A nanobody against an SCP2 sterol-binding domain

The very last residue of our target is a phenylalanine, an aromatic ring at the tip of the chain, lying in a binding site made mostly of helices and loops. The target is an SCP2 sterol-binding domain-containing protein from Actinomycetota, possibly one domain of a longer chain, and our binder is a nanobody of 118 residues.

Target sequence: MAESVQEFFKELPGRADQSKTAGMNNSYLFDIEGAGQWLVAVEDGTVNVSEGGGDADTTITTSEETMMAVVRGEQNPTTAYMTGKLKIKGDMGAAMKLQKLF

Starting nanobody: QVQLVESGGGLVQPGGSLRLSCAASGFTFSDYNMNWYRQVPGQGLEWVTSILVLGFEFYADSVKGRFTVSRDNPKSTVSLQMNSLKPEDTGVYYCMAREGFLFGEEHWGQGTQVTVSS

Predicted structure:
């Protein structure tokens, strides 16, 4: 059970459903204020996660509290984006595919 | 036509158990993260638990260790096993389905009443 951002990103590659991520070729930098940065790369459906920054198609910036609330379904992610709690820079089309990872 | 139908609510004594079920139709169930919320008298709507497409399970602190969520994608159902029930768990329990990270669809059921009382 993931109870922190660190634990969530650690578990994500083993939980990714390659039938859902097939054909996906995208990269995401999760910049979680106060917790750290995670680079999530999806290459032809294979999900790789590394701790630390890097170049990505899309950068998502938010707090650990907001990230965990969104991931666990407590916080509507569209509302978080529209109210500025979750910020997105870069490829918005790629950002919309994030549902396939969660 | 999209439908979420909760069932399994009822009256139970403190310390008892109930199992709620939510039957879904009209959408591709396996693409949706499934959630349980409850309307507790005097406290508004409260998130209870979620089970994601990828199988992550999350629980509100108030129910951890007592409630267990599960889903059956072939049957298009999500279930909530509620053990060691307390009067504070009394409320109307709603099933909610969310697809999409941004600008995705949400579907809500009509709810099922759970009453925990002597």
């Amino acid at each position: 059970m993931a109870e922190s951002v660190q634990e969530f990103f650690k578990e994500l590659p083993g939980r990714a459903d390659q039938s859902k991520t097939a054909g996906m070729n995208n990269s995401y930098l999760f910049d979680i204020e106060g917790a750290g940065q995670w680079l999530v790369a999806v290459e032809d459906g294979t999900v790789n996660v590394s701790e630390g920054g890097g170049d990505a198609d899309t950068t998502i910036t938010t707090s650990e509290e907001t990230m965990m609330a969104v991931v666990r379904g407590e916080q509507n992610p569209t509302t978080a984006y529209m109210t500025g709690k979750l910020k997105i820079k870069g490829d918005m089309g790629a950002a919309m595919k994030l549902q396939k990872l969660f | 036509q999209v439908q979420l139908v909760e069932s399994g609510g009822g009256l139970v004594q403190p310390g008892g158990s109930l199992r709620l079920s939510c039957a879904a139709s009209g959408f591709t169930f396996s693409d949706y993260n499934m959630n349980w919320y409850r309307q507790v008298p005097g406290q508004g709507l409260e998130w209870v638990t979620s089970i994601l497409v990828l199988g992550f399970e999350f629980y509100a602190d108030s129910v951890k260790g007592r409630f267990t969520v599960s889903r059956d994608n072939p049957k298009s159902t999500v279930s909530l096993q509620m053990n060691s029930l307390k009067p504070e768990d009394t409320g109307v329990y709603y099933c909610m389905a969310r697809e999409g990270f941004l600008f995705g669809e949400e579907h809500w059921g009509q709810g099922t009443q759970v009453t925990v009382s002597s």

Every verdict on binding comes from assessing a predicted interface, so structures and outcomes alike are computed, not measured. Numbering runs sequentially along each chain and follows no antibody scheme. Keep one coincidence in mind: the target ends in Leu101 and Phe102, while the binder has Phe101 and Leu102.

In the starting model, the binder's CDR2 loop spans the target's N-terminal region and that final phenylalanine. CDR3 lies over the target's Pro77, Thr78 and Tyr81, and framework residues meet its stretch from Arg72 to Glu74. Each trial makes a mutation in the best design so far, which we call the parent sequence, and is compared with it.

Trial 1. We begin with Gly55→Tyr in CDR2, and predicted binding is essentially unchanged. The glycine hydrogen-bonds through its backbone to the target's Arg15, and the tyrosine does the same. The ring apparently finds room but no partner, so we keep the parent sequence.

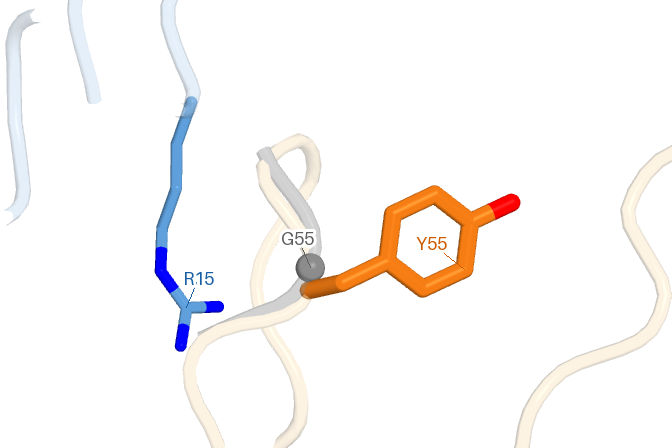
Gly55→Tyr beside the target's Arg15, with the old side chain in gray, the new one in orange and target residues in blue. Only one of the repeated predictions is pictured each time, with dashes for its possible hydrogen bonds; some don't hold up in repeat predictions, and the text doesn't count them.

Trial 2. With Gly104→Arg in CDR3, predicted affinity falls sharply. The glycine only grazes the target's Thr78, yet the arginine variant cannot be placed on the target with confidence. That faint contact explains little. Perhaps the loop needs glycine's flexibility, or has no space for a long, charged side chain.

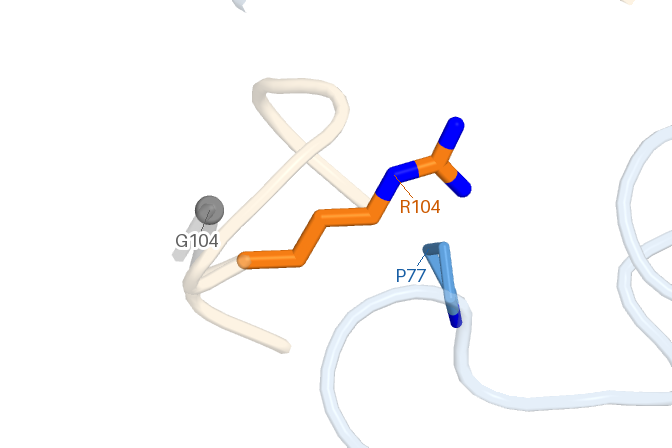
Gly104→Arg, shown with the target's Pro77.

Trial 3. Phe58→Glu, in CDR2, comes out far behind in the prediction. The phenylalanine rests against the target's Ala2, Val71 and Arg72, and with glutamate there is no reliable model of the complex. You might expect an acid to suit the arginine, but any such attraction seems a poor exchange for a ring covering nonpolar surface.

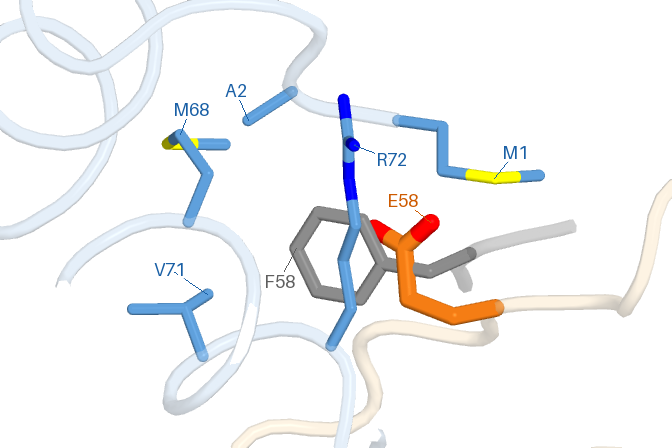
Phe58→Glu among the target's Met1, Ala2, Met68, Val71 and Arg72.

Trial 4. Phe56→Asp, also in CDR2, is predicted to destabilize the complex severely. The ring normally lies among the target's Ala2, Phe8, Glu11 and Arg15, while the variant has no trustworthy binding pose. Aspartate is probably too short and polar to cover this patch, and it may also be repelled by Glu11.

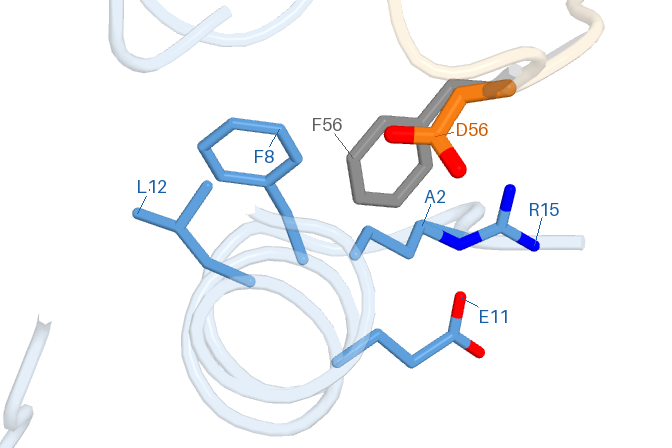
Phe56→Asp laid onto the earlier design's pose, with the target's Ala2, Phe8, Glu11, Leu12 and Arg15.

Trial 5. For Phe58→Leu, predicted binding is greatly reduced. Leucine keeps the position hydrophobic, yet the arrangement over the target's Ala2, Val71 and Arg72 becomes uncertain, as it does with glutamate. Taken together, the two variants suggest that the size and flat face of the ring matter here.

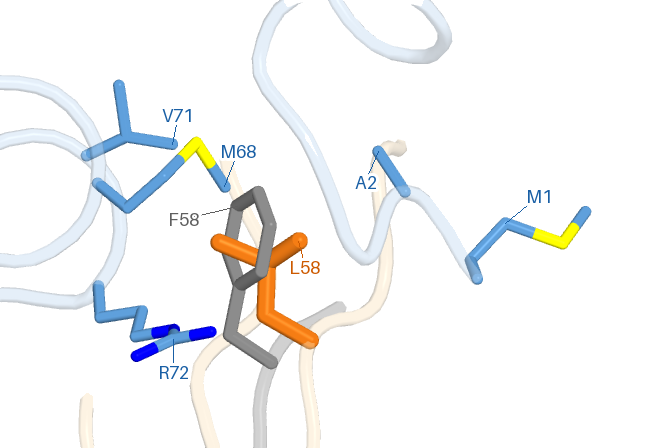
Phe58→Leu with the target's Met1, Ala2, Met68, Val71 and Arg72.

Trial 6. Gly55→Asp comes out behind in the prediction. The backbone hydrogen bond to the target's Arg15 survives, and the binder's Ser30 gains one to the target's Lys20, but the binder's Leu54 loses touch with the target's Phe102. Since tyrosine is tolerated, size is an unlikely cause. The negative charge may unsettle a loop that lies near the target's Glu11 and Asp17.

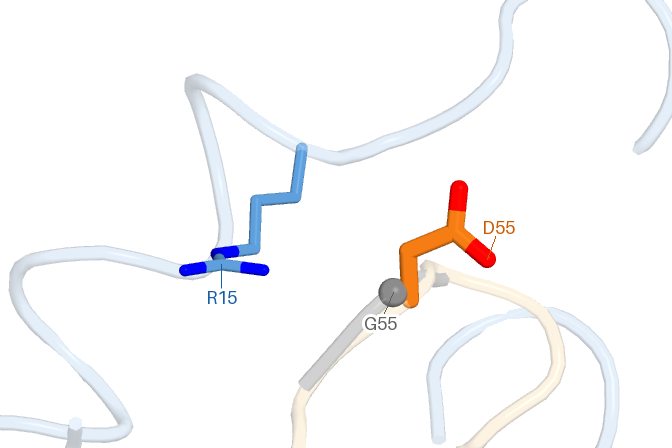
Gly55→Asp next to the target's Arg15.

Trial 7. When we make Phe56→Arg, predicted affinity drops a long way. The phenylalanine's contacts with the target's Ala2, Phe8, Glu11 and Arg15 give way to a complex too uncertain to interpret. Arginine could in principle pair with Glu11, but both charges have now fared badly, which points to the loss of the ring as the shared problem.

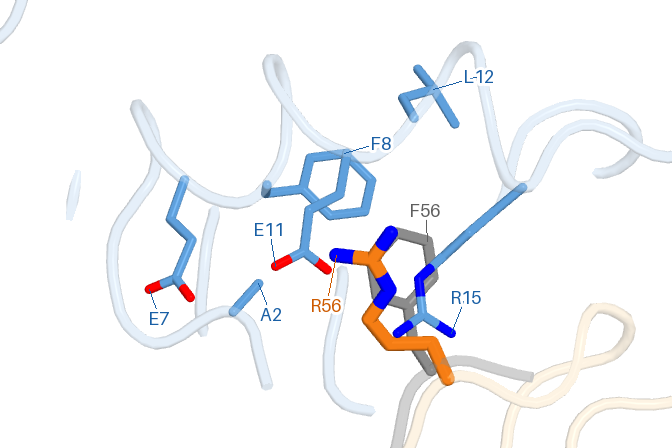
Phe56→Arg laid onto the earlier design's pose, near the target's Ala2, Glu7, Phe8, Glu11, Leu12 and Arg15.

Trial 8. Ser50→Tyr, in CDR2, is predicted to be strongly destabilizing. The serine hydrogen-bonds to the backbone of the target's Arg72, whereas the tyrosine variant finds no convincing pose. Both have a hydroxyl, but tyrosine carries it much farther out, and the ring probably crowds a spot where the chains come close.

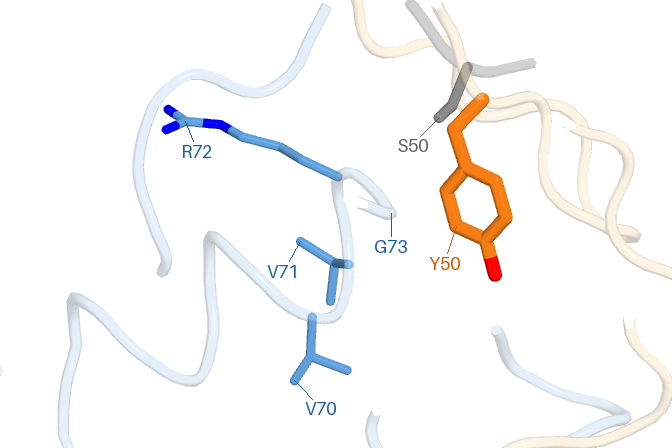
Ser50→Tyr facing the target's Val70, Val71, Arg72 and Gly73.

Trial 9. Phe56→Leu lands far behind the parent sequence in the prediction. Even this uncharged replacement leaves the docking in doubt. With aspartate, arginine and leucine all faring alike, we can infer that the patch around the target's Phe8 and Arg15 prefers a broad aromatic surface, and that hydrophobicity alone is insufficient.

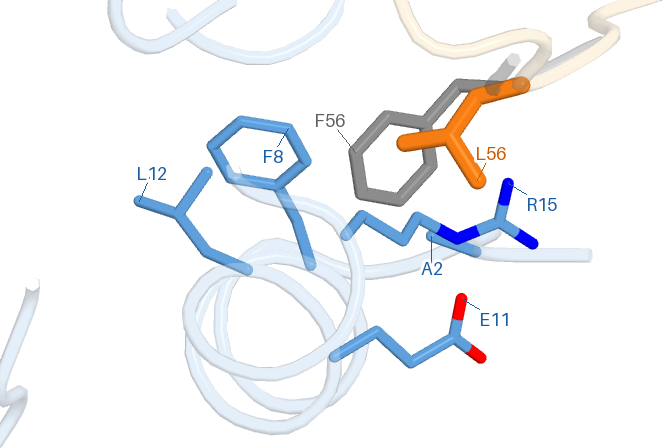
Phe56→Leu laid onto the earlier design's pose, with the target's Ala2, Phe8, Glu11, Leu12 and Arg15.

Trial 10. In CDR3, Phe103→His greatly reduces predicted binding. The phenylalanine sits against the target's Thr78, Tyr81 and Met82, and its backbone hydrogen-bonds to Thr78. With histidine, no dependable pose emerges. Histidine is aromatic too, but smaller and more polar, which likely suits this largely nonpolar surface poorly.

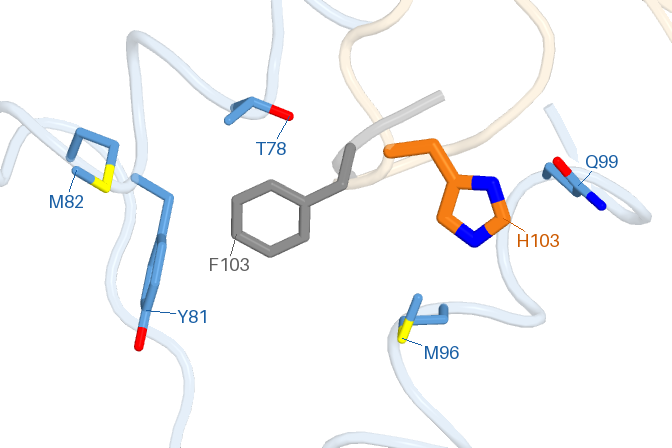
Phe103→His with the target's Thr78, Tyr81, Met82, Met96 and Gln99.

Trial 11. Back in CDR2, Leu54→Lys brings a steep fall in predicted affinity. The leucine fits between the target's Arg15, Ala16 and Asp17 and its terminal Leu101 and Phe102. The lysine variant yields no clear binding geometry. Although Asp17 offers a possible partner, burying a charge between these two segments is probably too costly.

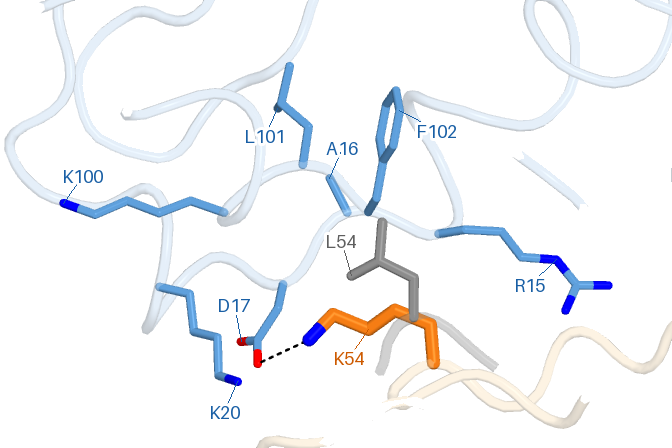
Leu54→Lys among the target's Arg15, Ala16, Asp17, Lys20, Lys100, Leu101 and Phe102.

Trial 12. Phe101→Leu, in the binder's CDR3, is predicted to destabilize the complex greatly. This ring reaches into a hydrophobic cluster formed by the target's Val70, Pro77, Leu86, Leu98 and Phe102. With leucine, the placement of the nanobody becomes unreliable, plausibly because the smaller side chain cannot fill the same space.

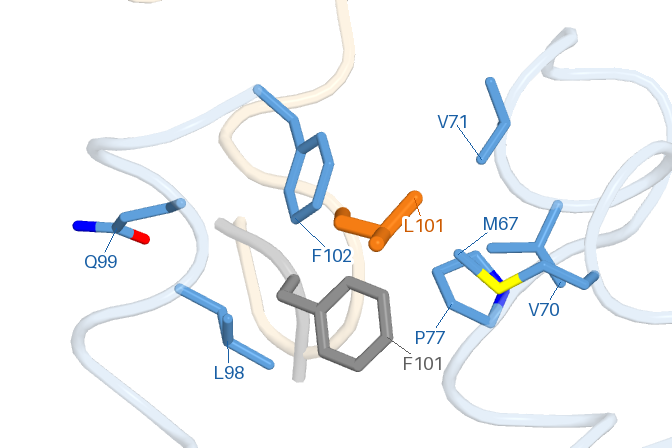
The binder's Phe101→Leu with the target's Met67, Val70, Val71, Pro77, Leu98, Gln99 and Phe102.

Trial 13. With Arg98→Tyr in CDR3, predicted binding is reduced. The arginine hydrogen-bonds to the backbone of the target's Gly73 and lies along Asn76 and Pro77. Tyrosine keeps only Pro77 and adds a backbone hydrogen bond to the target's Gln99. Elsewhere, the binder's Ser30 and Asn33 pick up the target's Lys20 and Gln99, respectively, while its Phe56 leaves Ala2. The new contacts seem not to make up for arginine's hold on Gly73 and Asn76.

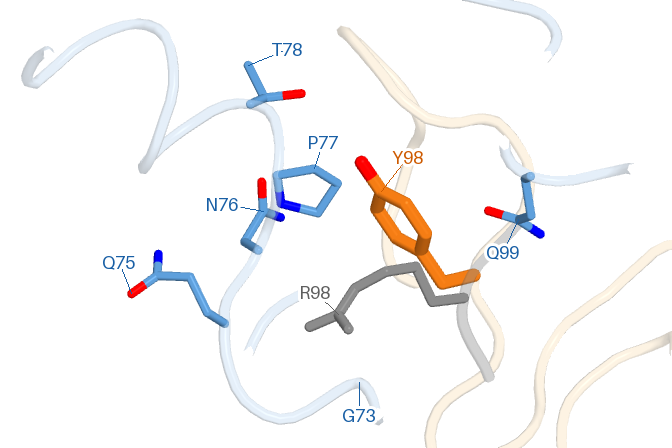
Arg98→Tyr near the target's Gly73, Gln75, Asn76, Pro77, Thr78 and Gln99.

Trial 14. With Val53→Leu in CDR2, predicted binding is improved. Both side chains touch the target's Lys20. The binder's Ser30 gains a backbone hydrogen bond to that lysine, and its Phe56 loses the target's Ala2. The longer leucine may fit better, but the contacts do not settle it, since the Ser30 bond also appears in variants that fall behind. Leu53 joins the parent sequence.

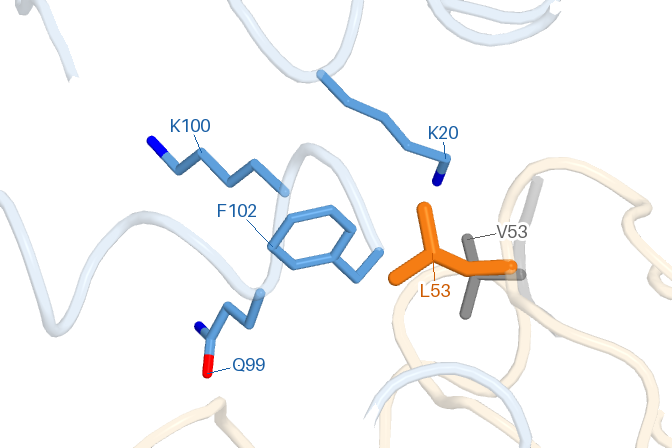
Val53→Leu with the target's Lys20, Gln99, Lys100 and Phe102.

Trial 15. Next door, Leu52→Met lowers predicted affinity. Leucine leans on the target's Phe102, whereas methionine only brushes Val71, Arg72, Gly73 and Phe102. The binder's Leu54 gains contact with the target's Asp17, and its Glu57 loses Met1. The long, flexible side chain may simply sit awkwardly here, and we stay with the parent sequence.

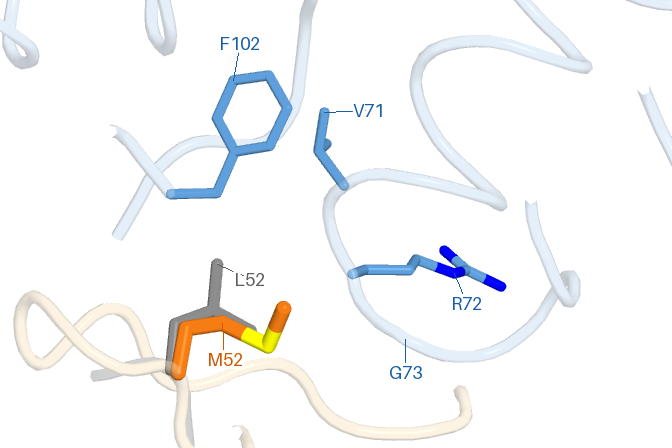
Leu52→Met beside the target's Val71, Arg72, Gly73 and Phe102.

Trial 16. At the same position, Leu52→Asn raises predicted affinity. Leucine's contact with the target's Phe102 disappears, and asparagine has no lasting contact with the target at all. The binder's Phe56 regains Ala2 but loses Leu12, its Leu53 leaves Lys20, and its Glu57 leaves Met1. These changes do not explain the gain. Possibly a compact polar residue supports the loop's shape better than leucine or methionine. We carry Asn52 forward.

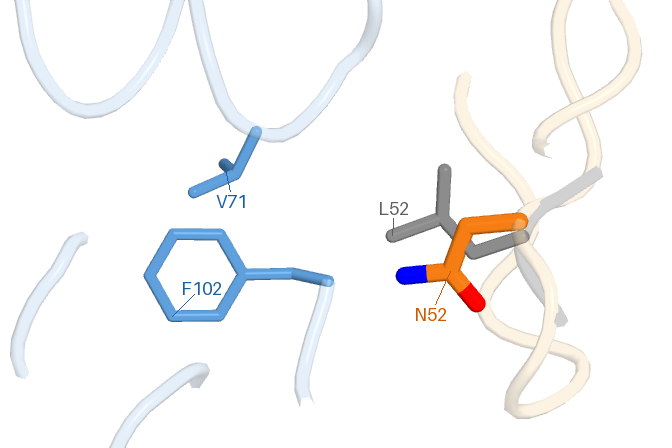
Leu52→Asn with the target's Val71 and Phe102.

Trial 17. Asn35→Val, in CDR1, comes out ahead in the prediction. Asparagine has only glancing contact with the target's Arg72 and Gly73, while valine settles against Gly73. The binder's Tyr37 adds a hydrogen bond to the backbone of the target's Glu74, and its Phe56 recovers Leu12. A small nonpolar side chain probably fits this exposed glycine more snugly than an amide does. Val35 enters the parent sequence.

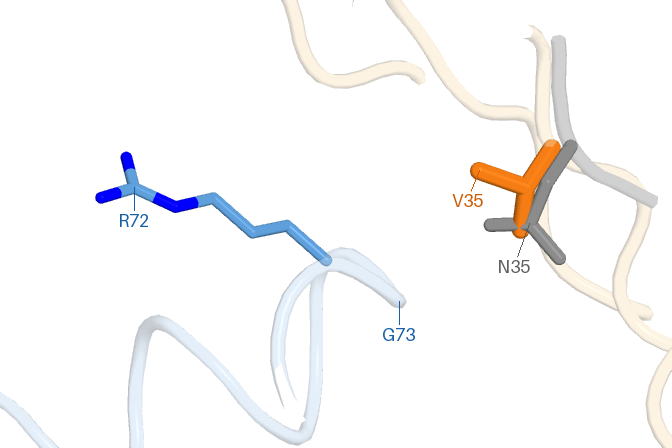
Asn35→Val facing the target's Arg72 and Gly73.

Trial 18. Gly55→Ser leaves predicted binding about where it was. Serine keeps the backbone hydrogen bond to the target's Arg15 and adds no contact, as we would expect if this position works through its main chain. The parent sequence keeps its glycine.

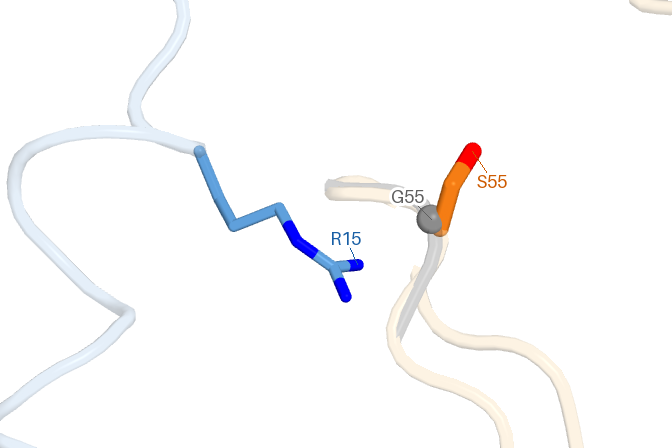
Gly55→Ser beside the target's Arg15.

Trial 19. For Gly55→Asn, the prediction is again roughly level. The backbone bond to the target's Arg15 persists, although the binder's Phe56 slips away from the target's Leu12. Asparagine is close to aspartate in shape, which supports charge as the trouble in trial 6, though the parent sequences differ. We do not adopt the mutation.

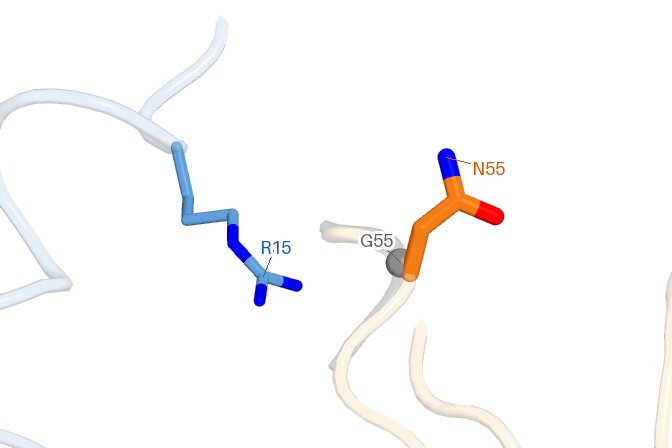
Gly55→Asn beside the target's Arg15.

The best design overall is therefore the one from trial 17, carrying Asn35→Val/Leu52→Asn/Val53→Leu. Its predicted binding is greatly improved over the start, and its interface is modelled with confidence.

Final nanobody: QVQLVESGGGLVQPGGSLRLSCAASGFTFSDYNMVWYRQVPGQGLEWVTSINLLGFEFYADSVKGRFTVSRDNPKSTVSLQMNSLKPEDTGVYYCMAREGFLFGEEHWGQGTQVTVSS

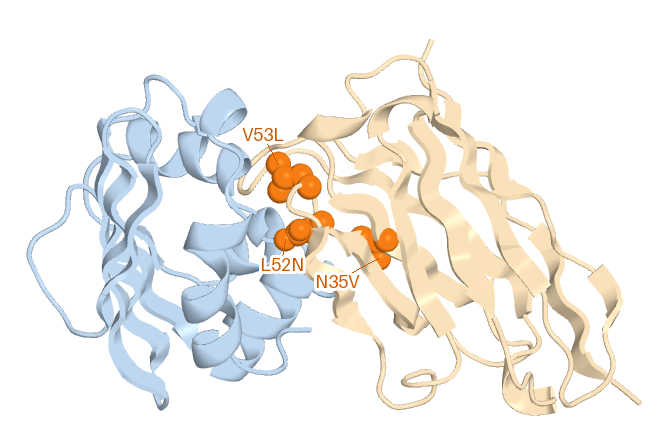
The whole final complex, with the target in pale blue, the binder in pale orange and the side chains that differ from the start as orange spheres.

So what does this target want from a binder? Above all, the predictions favor phenylalanine at binder positions 56, 58, 101 and 103. In the final model, Phe56 covers the target's Phe8, Leu12 and Arg15, and Phe58 covers Ala2, Val71 and Arg72. The binder's Phe101 occupies the hydrophobic cluster that includes the target's terminal Phe102, and Phe103 lies against Thr78, Tyr81 and Met96. Leucines at binder positions 53 and 54 meet the target's last two residues.

Around the target's Arg72 to Glu74, the predictions favor a close fit with hydrogen bonds to the backbone: a small valine at binder position 35, serine at 50 and arginine at 98, alongside the framework's Tyr37 and Trp47, which we have not varied. Position 52 does best with asparagine, even without a steady contact, and position 55 accepts each neutral residue tried.

The predictions argue against trading those rings for smaller or charged side chains, even leucine at 56, 58 or 101. They also disfavor lysine at 54, aspartate at 55, methionine at 52, tyrosine at 50 or 98, and arginine in place of Gly104. A charged residue on the target is not reason enough to offer it the opposite charge, because much of this site appears to prefer a nonpolar side chain of matching shape.